The target is Protein PLASTID MOVEMENT IMPAIRED 1 (PMI1) from Arabidopsis thaliana.

Target sequence: LVRIGMQKLSCLLSVEVVAAQNLPASMNGLRLGVCVRKKETKDGAVQTMPCRVSQGSADFEETLFIKCHVYYSPANGKGSPAKFEARPFLFYLFAVDAKELEFGRHVVDLSELIQESVEKMNYEGARVRQWDMNWGLSGKAKGGELALKLGFQI

Starting nanobody, numbered sequentially along the chain: EVQLVESGGGLVQPGGSLRLSCAASGFTFSSEYWIGWVRRAPGKGEELVARISGSGDSTSYADSVKGRFTISADISKNTAYLQMNSLRVEDTAVYYCARDYGELYSFDYWGQGTLVTVSS

All structures and binding effects here are computed predictions, not experimental measurements.

What does W34->V do in the binder's CDR1? The modelled interface deteriorates sharply. W34 rests against target V46, and with valine in its place the nanobody cannot be positioned reliably. The large ring may both cover V46 and support the neighboring binder loops. The starting design remains the template, the best design so far on which each mutant is built.

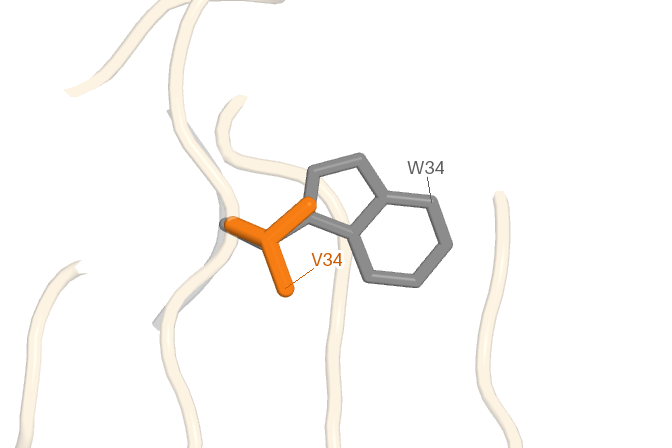
W34->V, with the old binder laid onto the new pose, the old side chain gray and the new one orange; target residues, blue when shown, are too distant to appear. In every panel, a dashed line is a polar contact in that particular model; the text goes by what most predictions agree on, which may be fewer bonds.

How does Y101->S in CDR3 fare? It is predicted to boost binding. Neither side chain makes steady contact with the target. Elsewhere, binder L48 settles against target E62, while binder D63 loses a hydrogen bond to that residue's backbone. The benefit may be indirect, perhaps through the shape of the loop. S101 joins the template.

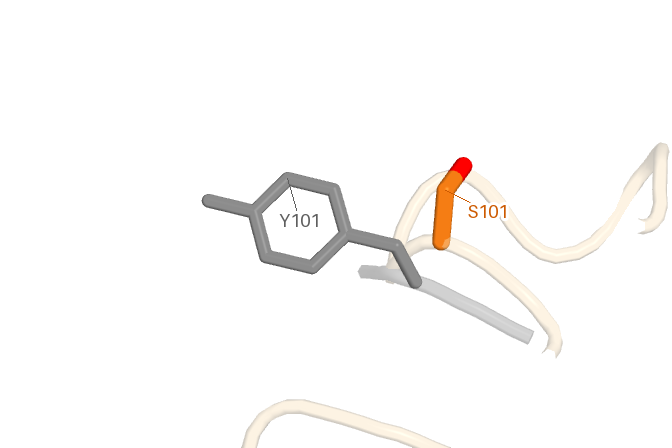
Y101->S, with no target residue near enough to draw.

What happens when CDR3 takes E103->Y, L104->E and S106->G together? The mutant performs about as well as the template in silico and is not kept. None of these positions engages the target consistently, before or after. Binder D57 gains contact with target K67, but binder L48 and Y105 lose their packing against target E62 and P50, respectively.

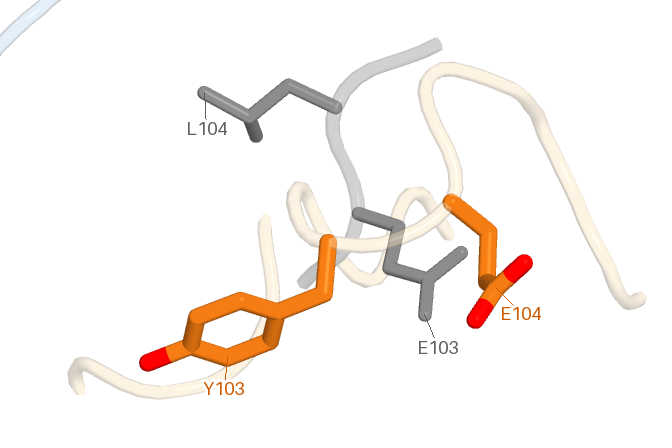
L104->E and E103->Y, with the old binder laid onto the new pose and no target residue in drawing range.

What about R51->A with S58->V in CDR2? This mutant is far less likely to bind, by the model, and is dropped. In the template, R51 hydrogen-bonds to the backbone of target Q47, lies against target M49 and forms a salt bridge with target E62. Binder S58 only grazes target V46, F65 and I66. The mutant has no dependable pose. Alanine can supply neither arginine's reach nor its charge, which makes it the likelier cause, although the substitutions are not separated.

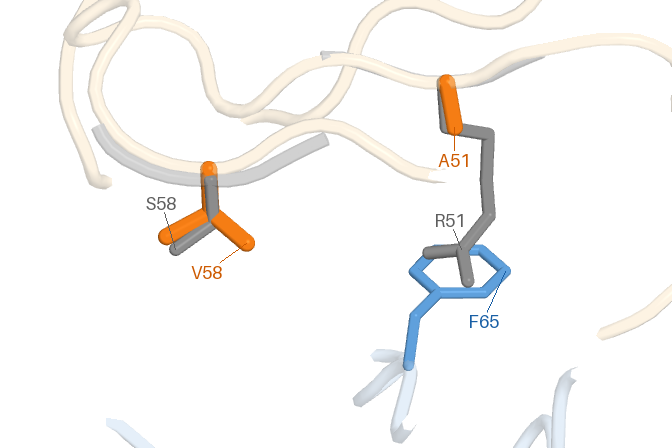
R51->A and S58->V near target F65, with the old binder laid onto the new pose.

How do E103->Y and L104->E behave alongside Y105->L? The combination is predicted to be harmless but no better, so the template stays. Previously without steady partners, binder position 103 now makes a backbone hydrogen bond to target K99, and 104 brushes target V96. Leucine at 105 keeps tyrosine's packing against target Q47, P50 and F94, but gives up the V96 contact and the hydrogen bond to Q47. Binder D57 gains packing with target K67, while binder S60 loses it with target E62 and L64. These changes may cancel out.

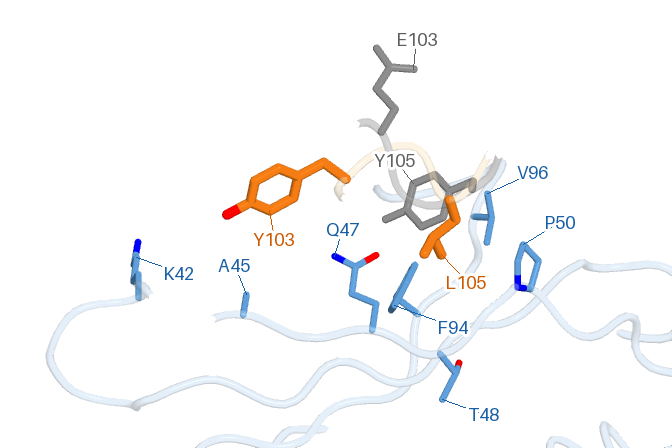
Y105->L and E103->Y, with target residues including Q47, P50, F94 and V96.

What comes of pairing D63->S in the framework with G102->P in CDR3? The modelled interface improves, and both substitutions enter the template. Binder D63 has polar contacts with target E61 and T63, but holds a negative charge close to target E16. Serine removes that charge, keeps the backbone pairing with E61 and adds hydrogen bonds to it, while losing those to T63. Binder P102 makes a backbone hydrogen bond to target Q47, where glycine had no steady contact. Reduced repulsion, a stiffer loop or both could explain the gain.

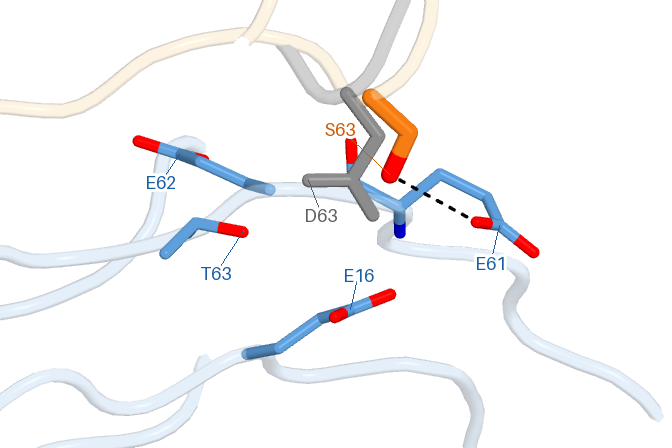
D63->S beside target E16, E61, E62 and T63.

What is the effect of S63->N, Y105->W and S106->E? Predicted binding is essentially unchanged, and the template stands. Where binder S63 engages only target E61, asparagine also hydrogen-bonds to target E16 and T63. Tryptophan at 105 spreads onto target G33, T48 and M49 and trades tyrosine's hydrogen bond to target K99 for one to Q47. Binder position 106 swaps a glancing contact with target M49 for one with R31. A wider footprint is evidently not enough.

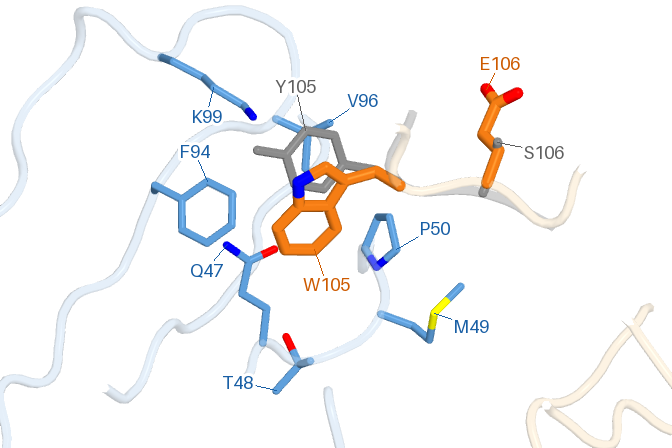
Y105->W and S106->E, with target residues including Q47, M49, P50, F94 and K99.

How does S58->Y fare on its own? It is predicted to diminish binding and is set aside. In this template, serine sits against target V46. Tyrosine keeps that contact, reaches target G44 and I66, and hydrogen-bonds to the G44 backbone. However, binder S60 loses packing with target E62 and L64, and binder S63 loses a hydrogen bond to target E61. The bulky ring may nudge the adjoining binder strand out of its best fit.

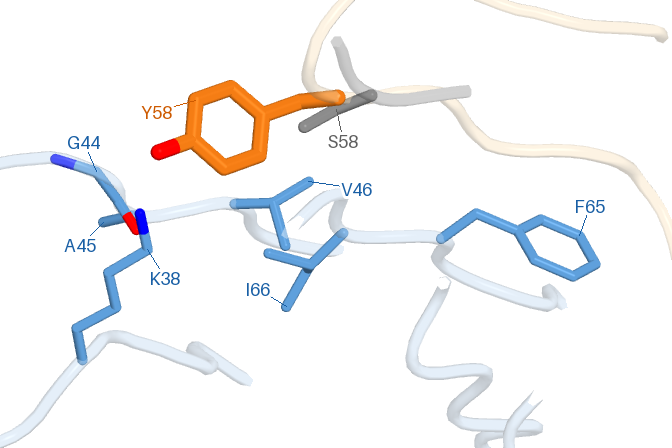
S58->Y, with target residues including G44, V46, F65 and I66.

What if S58->Y comes with E32->R and S63->N? By the model, this mutant is about as likely to bind as the template, which is retained. Binder Y58 again meets target G44, V46 and I66, and binder N63 bonds to target E16, E61 and T63. Position 32 in CDR1 has no steady partner with either charge. This time binder S60 keeps its packing, so asparagine may offset the tyrosine, though a role for R32 cannot be excluded.

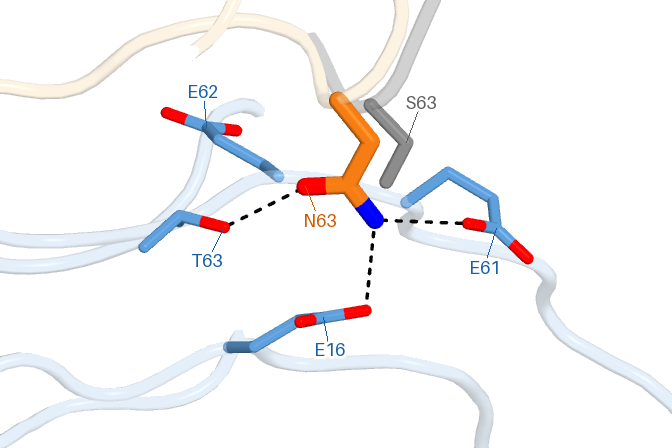
S63->N among target E16, E61, E62 and T63.

And if S58->Y and S63->N come with D100->E in CDR3? The mutant underperforms badly in silico and is discarded. Binder D100 only skims target M49, and the mutant yields no trustworthy pose from which to read new contacts. Since the other two substitutions are tolerated alongside R32, suspicion falls on glutamate, whose longer side chain may put its charge somewhere unfavorable.

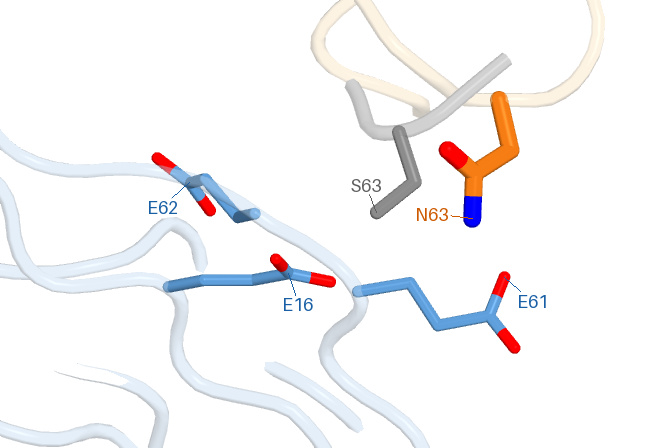
S63->N near target E16, E61 and E62.

What do S63->N, D100->Y and L104->E do together? They are predicted to be helpful, and all three pass into the template. Binder Y100 packs against target M49, which aspartate hardly reached, and an aromatic ring is a natural partner for methionine. Binder N63 extends hydrogen bonding from target E61 to E16 and T63, while position 104 still has no steady contact. N63 and E104 have each appeared in neutral mutants, which hints at Y100 without isolating it.

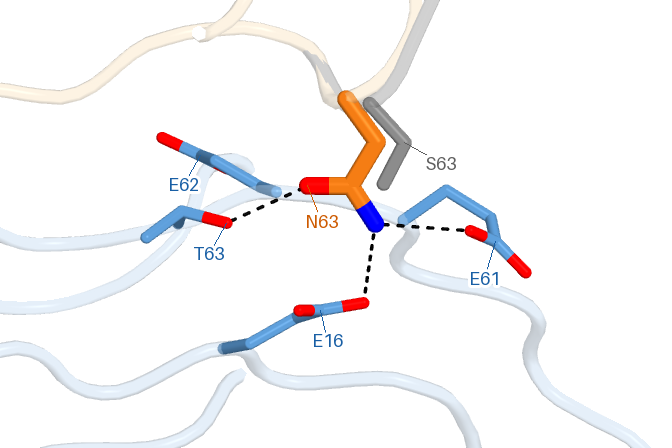
S63->N with target E16, E61, E62 and T63.

What follows from Y100->D with E103->Y? The modelled interface deteriorates, so neither is kept. Packing against target M49 fades to a light touch at binder position 100, and neither residue at 103 finds a steady partner. Binder S58 gains contact with target V46, but binder N63 loses its packing with target E62, and P102 its bond to target Q47. This fits a useful role for the ring at 100, though two things change at once.

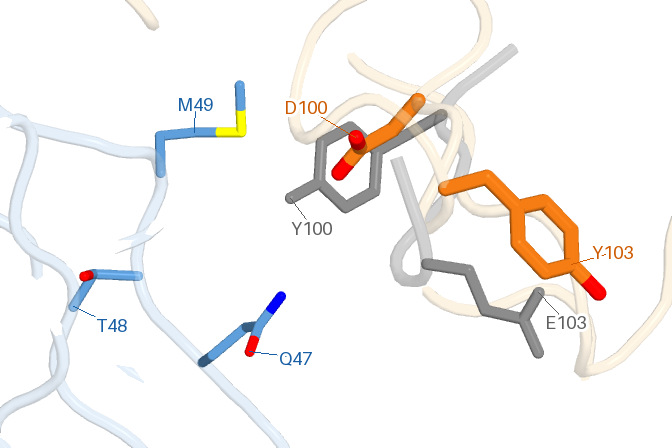
Y100->D and E103->Y near target Q47, T48 and M49.

How does the template respond to S58->Y, Y100->D and E103->Y? The set is predicted to be harmful and is not adopted. Binder Y58 replaces serine's faint contacts with packing against target G44, V46 and I66 and a hydrogen bond to target K38. Binder D57 also gains contact with target K67. Yet D100 scarcely reaches target M49, Y103 remains unengaged, and binder Y105 loses its bond to target K99. The CDR2 gains apparently do not repay the CDR3 losses.

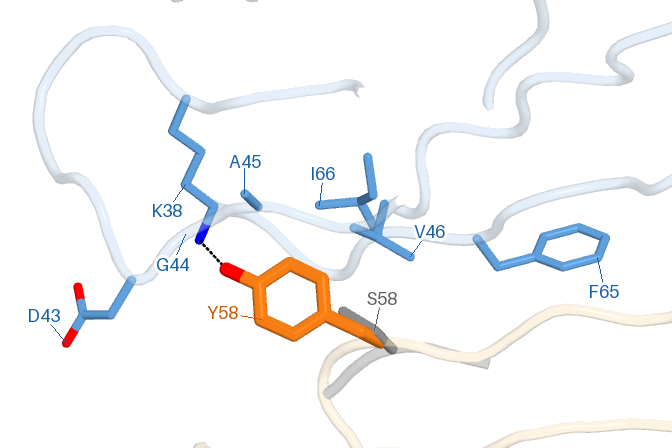
S58->Y, with target residues including K38, G44, V46 and I66.

What do R51->M and G56->Y do in CDR2? The mutant underperforms the template in silico and is not kept. Methionine preserves arginine's contact with target M49, but not its hydrogen bond to Q47 or salt bridge with E62. Tyrosine at 56, like glycine, merely grazes target K67. Binder W34 and Y100 gain contacts with target Q47, and S58 with target V46, while binder P102 and Y105 lose hydrogen bonds and Y105 slips off target P50. Nonpolar packing alone seems insufficient at 51, although Y56 may share the blame.

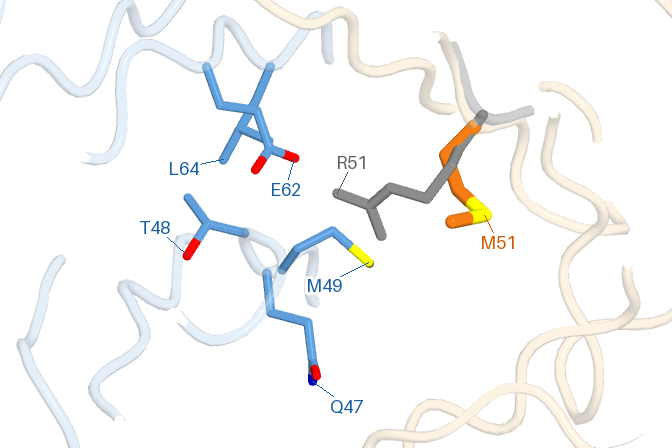
R51->M beside target Q47, T48, M49, E62 and L64.

The best design overall carries D63->N, D100->Y, Y101->S, G102->P and L104->E. It far outperforms the starting nanobody in silico, and its interface is predicted with confidence.

Final sequence: EVQLVESGGGLVQPGGSLRLSCAASGFTFSSEYWIGWVRRAPGKGEELVARISGSGDSTSYANSVKGRFTISADISKNTAYLQMNSLRVEDTAVYYCARYSPEEYSFDYWGQGTLVTVSS

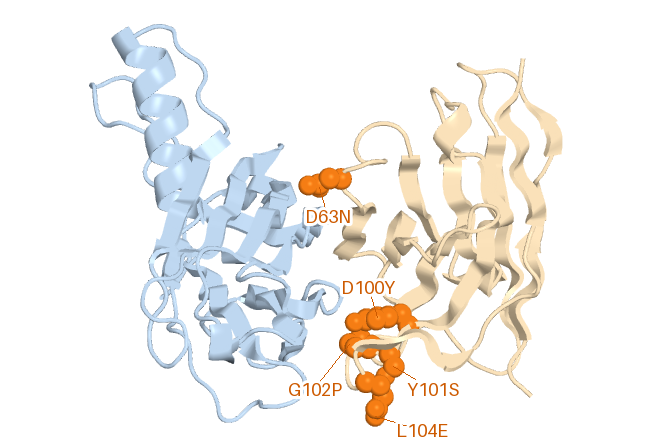
The final complex, with the target pale blue, the binder pale orange and side chains that differ from the start shown as orange spheres.

The predictions favor a binder that pairs along the target's strand from E61 to K67, using the backbone of binder positions 57, 59, 61 and 63. Binder S60 and Y61 add packing there, and binder K66 forms a salt bridge with target E16. Position 63 faces an acidic patch, and the leading designs place a neutral hydrogen-bonding side chain there, either serine or asparagine.

Around target V46 to P50, the models favor tryptophan at binder position 34 and, with less direct evidence, arginine at 51, tyrosine at 100 and proline at 102. Binder L48 and F107 help enclose target M49. Position 105 accepts tyrosine, leucine or tryptophan against target P50 and F94 in the combinations tried, and serine is preferred to tyrosine at 101 despite having no steady contact.

The predictions argue against shrinking binder W34, removing R51 or placing an acid at 100, and against tyrosine at 58, whose extra contacts bring no computed gain.